Scientist: The target is a DUF995 domain-containing protein from unclassified Alphaproteobacteria, possibly just one domain of it.

Target sequence: MQTKKQMTVAMIAMLGVIALDSNVAAQQKFQKLSGAQIQARFPGMELTDEAHWGEVLERNGTLTITSMGHKSVGKWRIQKNQLCLETGGEPGGGCYEVWLSGRNVELRSQASTTPMEAVLQKPALGR

Starting binder sequence: MSKLSDIQYMFRLIQQAMKKIDEELKKKPSLEKLEALYKNFEEEAKDFKEFVKKNADESDRKVVERYFKEIEEYFEKLEEAIEKA

The two are predicted to dock like this:
């Protein structure tokens, strides 16, 4: 008397070892900042490419700009979880998502798929 | 209508390209590498100028002229590096 056989599920062993690119995982992971995180990290600091431009985000909302050997003053604010820079005629105006990895910053805009790269650092001492 | 902020963003990408080329110049590159860097920058500058032509208006003239002057000065730097290689 045999009433039922249990179905034998043939389990194909997963060859689940996928080669991982450990170099990418170990090096940098950029995190998108919220408006609150920008407010915590950016006031009083400098954004710079370490070559052609530097912009100090003064705590009062003033943006102190050095670009192409020219000094000027603009404004900055946080709006809709973005960093908004008013640079007048200087490069880099607009509103950006801020992505951070250590001190490495990417400012991301819908105008291009190429992010603007910068470093977040303490302002340079006066000369 | 002016798209000044887009022009300002795109020129920041030109400055980013300049920085990357400056880093390569410190490595004392071969003439072949220098010529490749020059050609790549030339293409980026061309794309920027085309973007400006389509998007700038009269009120942007002074700003755009400064950006074009910076680009021309950078070409002179690269041409000097090529001549010395």
């Amino acid at each position: 008397m045999q009433t039922k056989k249990q179905m034998t599920v043939a389990m194909i062993a997963m060859l689940g070892v996928i080669a991982l690119d450990s170099n990418v995982a170990a090096q940098q992971k950029f995190q998108k900042l919220s408006g609150a995180q920008i407010q915590a990290r950016f006031p009083g600091m400098e954004l710079t490419d370490e070559a052609h431009w530097g912009e100090v985000l003064e705590r009062n909302g003033t943006l102190t700009i050095t670009s192409m050997g020219h000094k000027s003053v603009g404004k900055w604010r946080i709006q809709k979880n973005q960093l908004c820079l008013e640079t007048g005629g200087e490069p880099g105006g607009g509103c950006y998502e801020v992505w951070l990895s250590g001190r490495n910053v990417e400012l991301r805009s819908q105008a291009s798929t190429t992010p603007m790269e910068a470093v977040l650092q303490k302002p340079a001492l006066g000369r | 209508m002016s798209k000044l902020s887009d022009i300002q963003y795109m020129f920041r990408l030109i400055q980013q390209a300049m920085k990357k080329i400056d880093e390569e110049l410190k490595k004392k590159p071969s003439l072949e590498k220098l010529e490749a860097l020059y050609k790549n920058f030339e293409e980026e500058a061309k794309d920027f100028k085309e973007f400006v032509k389509k998007n700038a208006d009269e009120s942007d003239r002074k700003v755009v002229e400064r950006y074009f002057k910076e680009i021309e000065e950078y070409f002179e730097k690269l041409e000097e590096a090529i001549e010395k290689a």

Every structure here, and every gain, loss or tie, is a computational estimate rather than a measurement.

The first trial is p.Gln16Met, in the binder's first helix. Gln16 lies against target Glu117 and hydrogen-bonds to the backbone of Pro115 and Glu117. True or false: predicted binding changes very little.

Colleague: False; it deteriorates sharply, and the variant cannot be placed reliably on the target. Methionine lacks glutamine's amide, so it probably leaves those backbone groups without a partner.

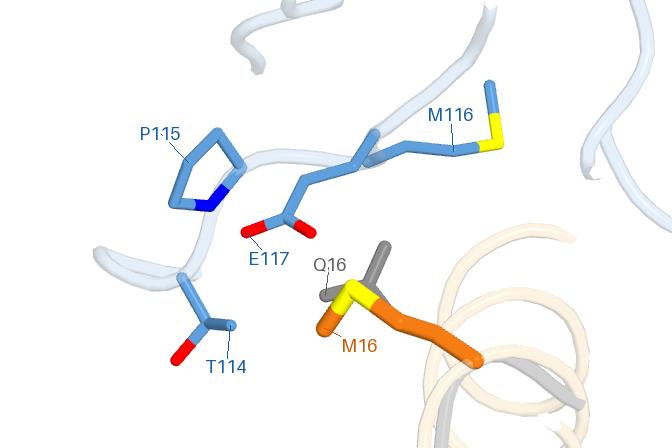
Binder change p.Gln16Met, overlaid on the earlier pose near target Pro115 and Glu117, with the old side chain gray, the new one orange and target residues blue. In every panel, a dashed line is a polar contact in that particular model; the text counts only contacts that most of the models share.

Scientist: Along the same helix, Lys19 rests against target Asp49 and Ala51. Does p.Lys19Glu raise, lower or preserve predicted binding?

Colleague: It lowers it, and the pose becomes uncertain. A negative charge replacing a positive one beside target Asp49 is likely to be repelled.

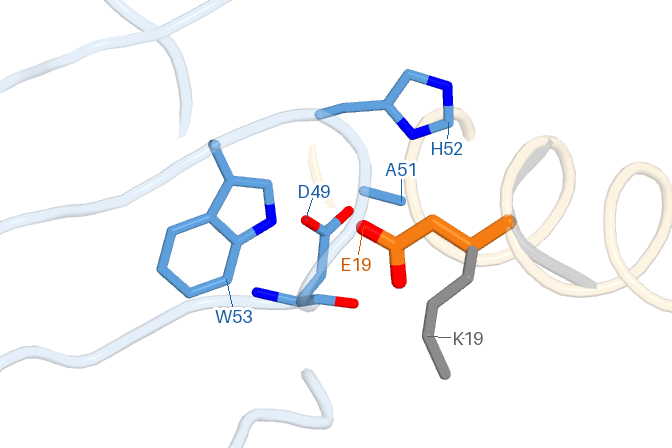
Binder change p.Lys19Glu, overlaid on the earlier pose near target Asp49, Ala51 and His52.

Scientist: Leu13, also in the first helix, touches target Thr114. Does p.Leu13Lys reduce predicted binding?

Colleague: Yes, it reduces it, again with no dependable placement. Leucine may provide a nonpolar cover for Thr114 that a flexible, charged lysine cannot. The starting sequence remains the working design.

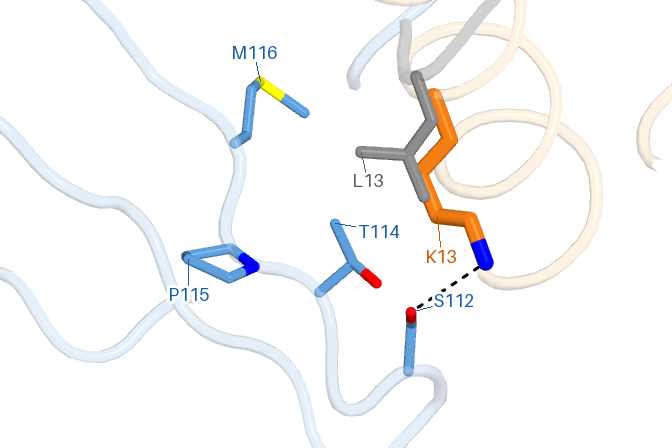
Binder change p.Leu13Lys near target Ser112, Thr114 and Pro115.

Scientist: In the third helix, Glu70 leans on target Met68. Does p.Glu70Tyr undermine the predicted binding?

Colleague: No, it builds on it, and the change enters the working design. Tyr70 still meets Met68, and an aromatic ring plausibly suits methionine better than a carboxylate does. Elsewhere, binder Gln15 gains contact with Met68 and a hydrogen bond to Ser67, and binder Asp22 bonds to His52, although binder Lys20 loses its salt bridge to Glu117.

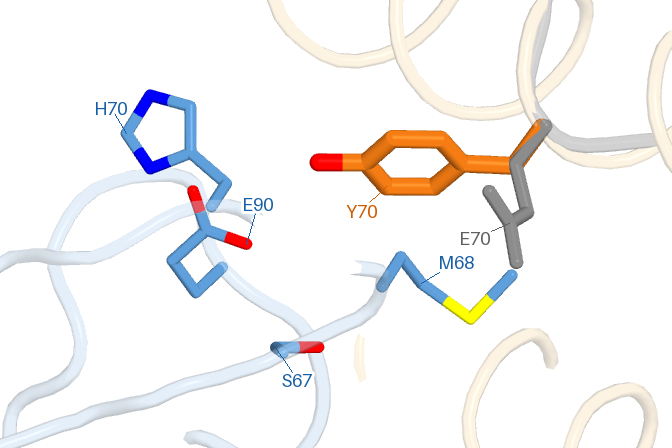
Binder change p.Glu70Tyr, with the old binder overlaid on the new pose, near target Met68, His70 and Glu90.

Scientist: Next come p.Met10Ala and p.Ala17Asp together, at first-helix positions with no lasting target contact. True or false: predicted binding stays much like the working design's.

Colleague: False; it improves, and both changes are carried forward. Neither new residue engages the target steadily, so the contacts don't explain the gain, and neither change can be credited alone.

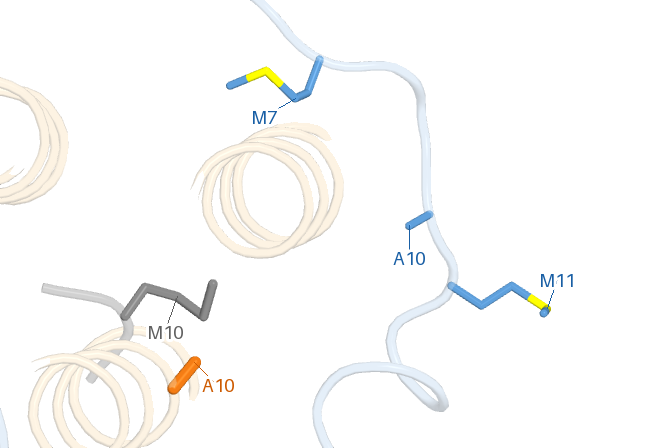
Binder change p.Met10Ala near target Met7, Ala10 and Met11.

Scientist: Asp47, in the second helix, has no regular partner on the target. Does p.Asp47Pro raise, lower or preserve predicted binding?

Colleague: It lowers it greatly. Pro47 has no regular partner either, but the pose shifts. Despite new hydrogen bonds elsewhere, binder Gln15, Met18 and Tyr67 lose their packing against Trp53, His52 and Gly89, respectively. Proline lacks the backbone hydrogen a helix needs, so it may distort the scaffold behind the binding face.

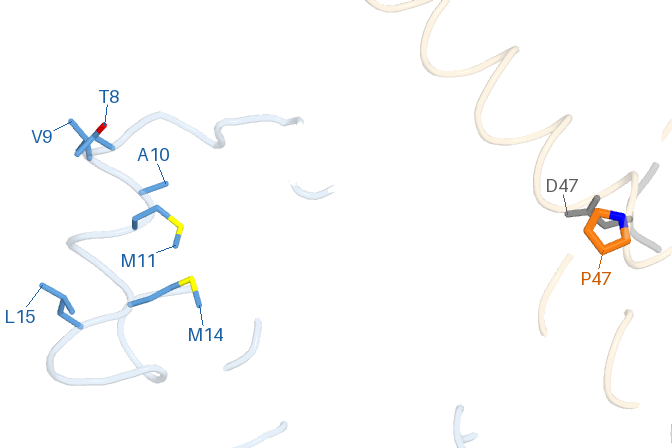
Binder change p.Asp47Pro near target Thr8, Met11 and Met14.

Scientist: Back in the first helix, Phe11 sits against target Pro91. Does p.Phe11Leu reduce predicted binding?

Colleague: Yes, it reduces it. Leu11 still reaches Pro91, and hydrogen bonds to Gly88 and His52 even appear elsewhere. Aromatic faces stack well on proline rings, so leucine probably makes a poorer version of the same contact.

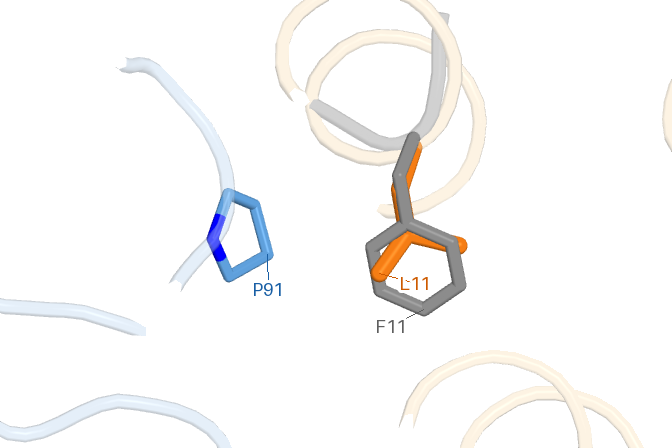
Binder change p.Phe11Leu beside target Pro91.

Scientist: Phe51, in the second helix, makes no steady contact with the target. Does p.Phe51Ile undermine the working design's predicted binding?

Colleague: No, it keeps pace, but is not adopted. Ile51 also stays off the target. The pose shifts, with binder Gln15 gaining His52 while binder Tyr67 and Tyr70 lose contacts with Glu90. This position apparently tolerates another hydrophobic side chain.

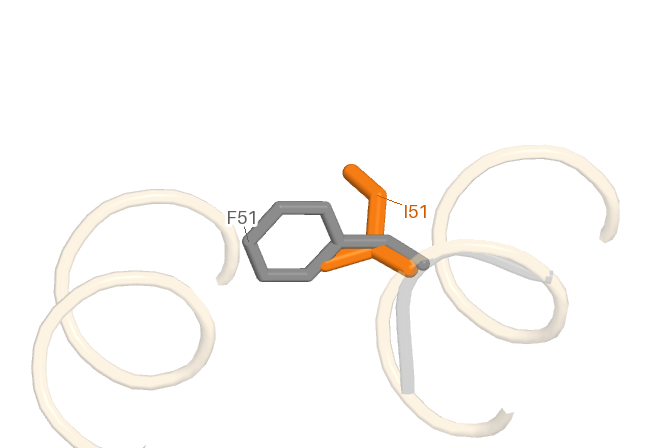
Binder change p.Phe51Ile, with the old binder overlaid on the new pose and no target residue close enough to draw.

Scientist: Tyr67, in the third helix, lies along the target loop of Gly89, Glu90 and Pro91, hydrogen-bonding to the backbone of Gly89 and Glu90. True or false: p.Tyr67Val changes predicted binding very little.

Colleague: False; it deteriorates badly. Val67 touches only Met68, and the pose moves. Binder Gln8 loses hydrogen bonds to Thr87 and Gly92, and Gln15 its bond to Ser67, though Lys19 gains a salt bridge to Glu50. Valine probably lacks both the reach and the hydroxyl needed to hold this loop.

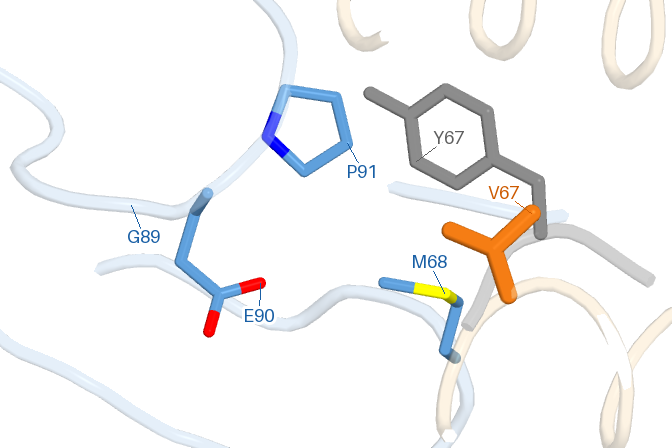
Binder change p.Tyr67Val near target Met68, Gly89, Glu90 and Pro91.

Scientist: Binder Tyr70 now contacts target Met68 and His70 and hydrogen-bonds to Glu90. Does p.Tyr70Leu raise, lower or preserve predicted binding?

Colleague: It lowers it considerably. Leu70 retains only Met68. In the shifted pose, binder Gln15 leaves Trp53 and binder Met18 leaves His52 and Met68, while other hydrogen bonds form. Hydrophobicity alone seems insufficient here; tyrosine's long ring and polar tip probably matter.

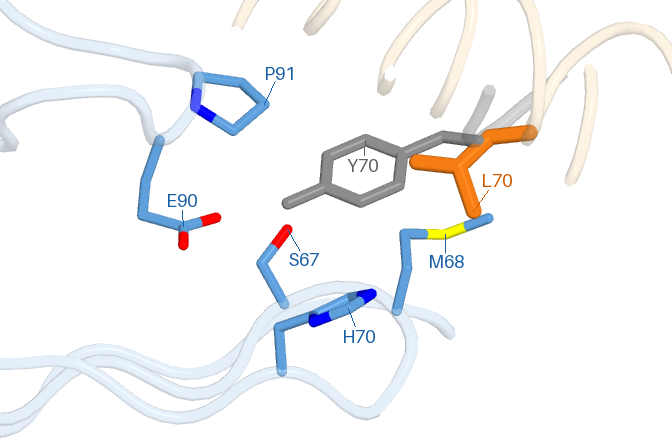
Binder change p.Tyr70Leu near target Met68, His70 and Glu90.

Scientist: The second-helix neighbors Ala45 and Lys46 have no persistent target contacts. Do p.Ala45Gly and p.Lys46Ser together reduce predicted binding?

Colleague: Yes, by a large margin. Neither replacement engages the target, yet the interface loses the same packing as with proline at 47. Glycine and serine both favor helices less than the residues they replace, so a loosened scaffold is plausible, though their effects cannot be separated.

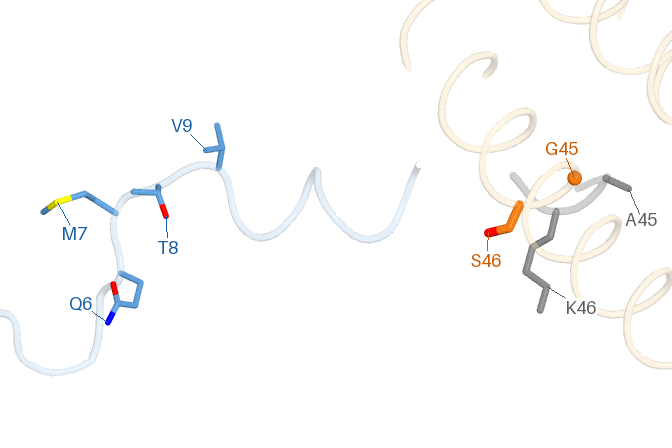
Binder changes p.Ala45Gly and p.Lys46Ser near target Gln6, Met7, Thr8 and Val9.

Scientist: Late in the third helix, Glu76 and Glu83 also lack steady target partners. Does combining p.Glu76Gln with p.Glu83Leu undermine predicted binding?

Colleague: No, it keeps pace, and the working design stays as it is. The pose shifts, but neither new residue finds a partner. These two negative charges appear dispensable.

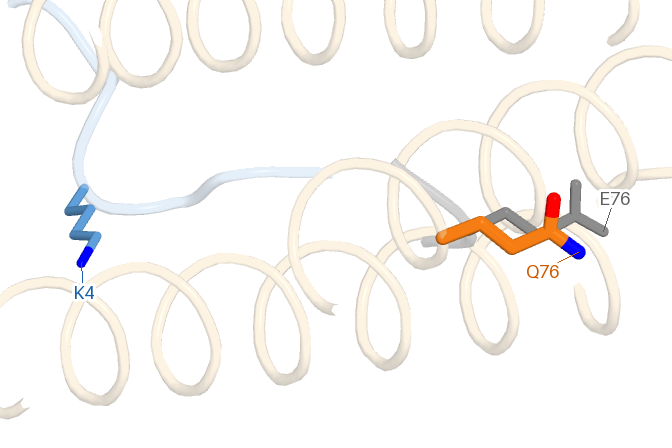
Binder change p.Glu76Gln near target Lys4.

Scientist: Now p.Asp22Lys comes with p.Tyr70Asp. Asp22, in the first helix, hydrogen-bonds to target His52, while Tyr70 meets Met68, His70 and Glu90. True or false: predicted binding changes very little.

Colleague: False; it deteriorates. Lys22 only grazes Ala51 and His52, and Asp70 keeps just Met68. The pose shifts, making some new contacts but pulling binder Met18 off His52 and loosening Tyr67's packing on the loop. Losing Asp22's hydrogen bond, losing the ring or placing an acid near Glu90 could each contribute.

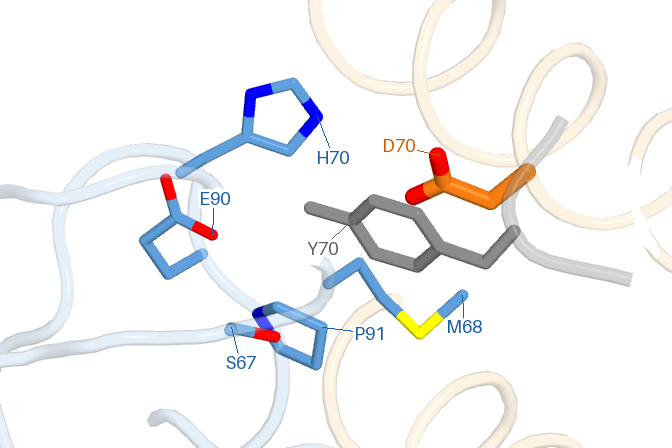
Binder change p.Tyr70Asp near target Met68, His70 and Glu90.

Scientist: Glu43, in the second helix, has no consistent target contact. Does p.Glu43Leu raise, lower or preserve predicted binding?

Colleague: It preserves it, and is not carried forward. Leu43 makes no consistent contact either. Leucine is comfortable in helices, which may be why this scaffold position accepts it.

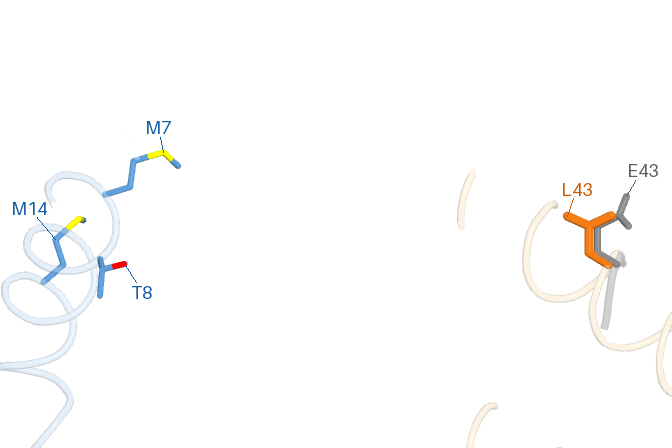
Binder change p.Glu43Leu near target Met7, Thr8 and Met14.

Scientist: Gln15, in the first helix, nestles against target Trp53, Met68 and Pro91 and hydrogen-bonds to Ser67. Does p.Gln15Met reduce predicted binding?

Colleague: No, it increases it, and joins the working design. Met15 gives up Ser67 and Met68 but lies against His52, Trp53 and Pro91. A flexible nonpolar chain probably suits those rings better than an amide. As the pose adjusts, binder Phe11 gains Met68, and Gln8 and Gln16 bond to the backbone of Gly88 and Pro115, respectively, while Met18 and Tyr67 shed some contacts.

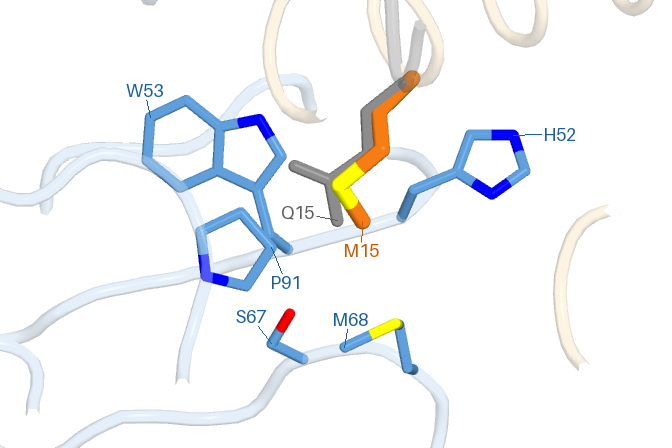
Binder change p.Gln15Met among target His52, Trp53, Ser67, Met68 and Pro91.

Scientist: Binder Lys19 now hydrogen-bonds to the backbone of target Asp49 and touches Ala51. Does p.Lys19Leu undermine predicted binding?

Colleague: Yes, it undermines it. Leu19 merely brushes Asp49, Ala51 and His52, although binder Met15 picks up Met68. Since glutamate also fares worse here, the site probably wants lysine's reach and positive, hydrogen-donating tip, beyond simply avoiding an acid.

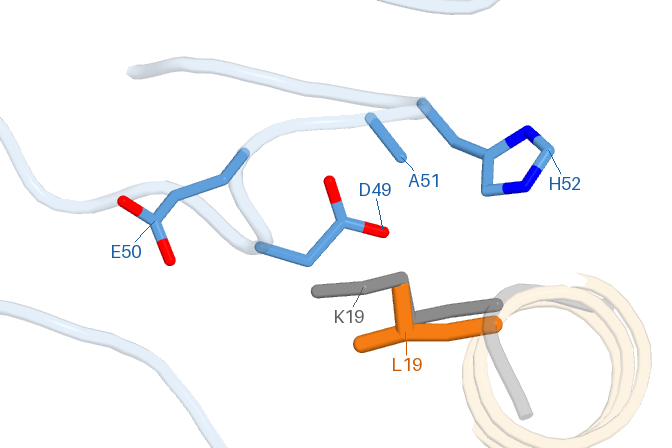
Binder change p.Lys19Leu near target Asp49, Glu50, Ala51 and His52.

Scientist: Binder Phe11 now spans target Met68 and Pro91. True or false: p.Phe11Ile changes predicted binding very little.

Colleague: False; it deteriorates. Ile11 keeps only Pro91. The pose shifts, binder Gln8 rearranges its loop contacts, Met15 loses Pro91 and Met18 loses His52. Taken with the leucine result, this suggests that smaller aliphatic side chains cannot replace the ring.

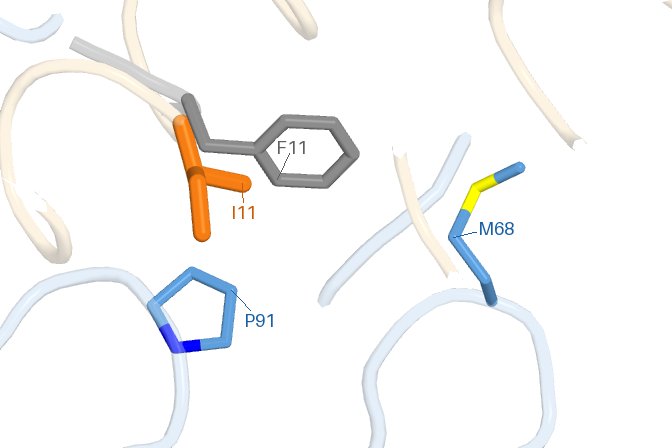
Binder change p.Phe11Ile near target Met68 and Pro91.

Scientist: Which design comes out best overall?

Colleague: The one carrying p.Met10Ala, p.Gln15Met, p.Ala17Asp and p.Glu70Tyr. It is predicted to bind far better than the start, with a confidently modelled interface.

Final binder sequence: MSKLSDIQYAFRLIMQDMKKIDEELKKKPSLEKLEALYKNFEEEAKDFKEFVKKNADESDRKVVERYFKYIEEYFEKLEEAIEKA

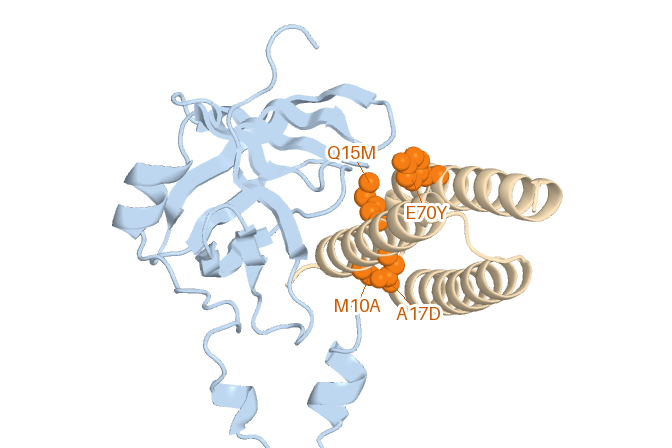
The whole final complex, with the target pale blue, the binder pale orange and side chains that differ from the start as orange spheres.

Scientist: What does this target want from a binder?

Colleague: The predictions favor two helices closing around the target's Pro91 loop and the nearby His52, Trp53 and Met68. On the binder, that means an aromatic ring at 11, methionine at 15, and tyrosines at 67 and 70, which combine broad packing with hydrogen bonds. They also favor nonpolar Leu13 against target Thr114, Gln16's amide against the backbone of Pro115 and Glu117, and Lys19 reaching Asp49.

Binder Gln8 bonds to the loop backbone, Tyr9 lies against Tyr96, and Arg12 and Arg66 form salt bridges with Glu55 and Glu90, respectively. Met18, Asp22 and Tyr74 meet His52. None of these is changed on its own, so their importance is inferred from the modelled contacts.

The predictions disfavor smaller replacements for the interface aromatics, lysine at 13, and the loss of the polar tips at 16 and 19. They also argue against helix-weakening residues in the second helix, even at positions with no steady hold on the target.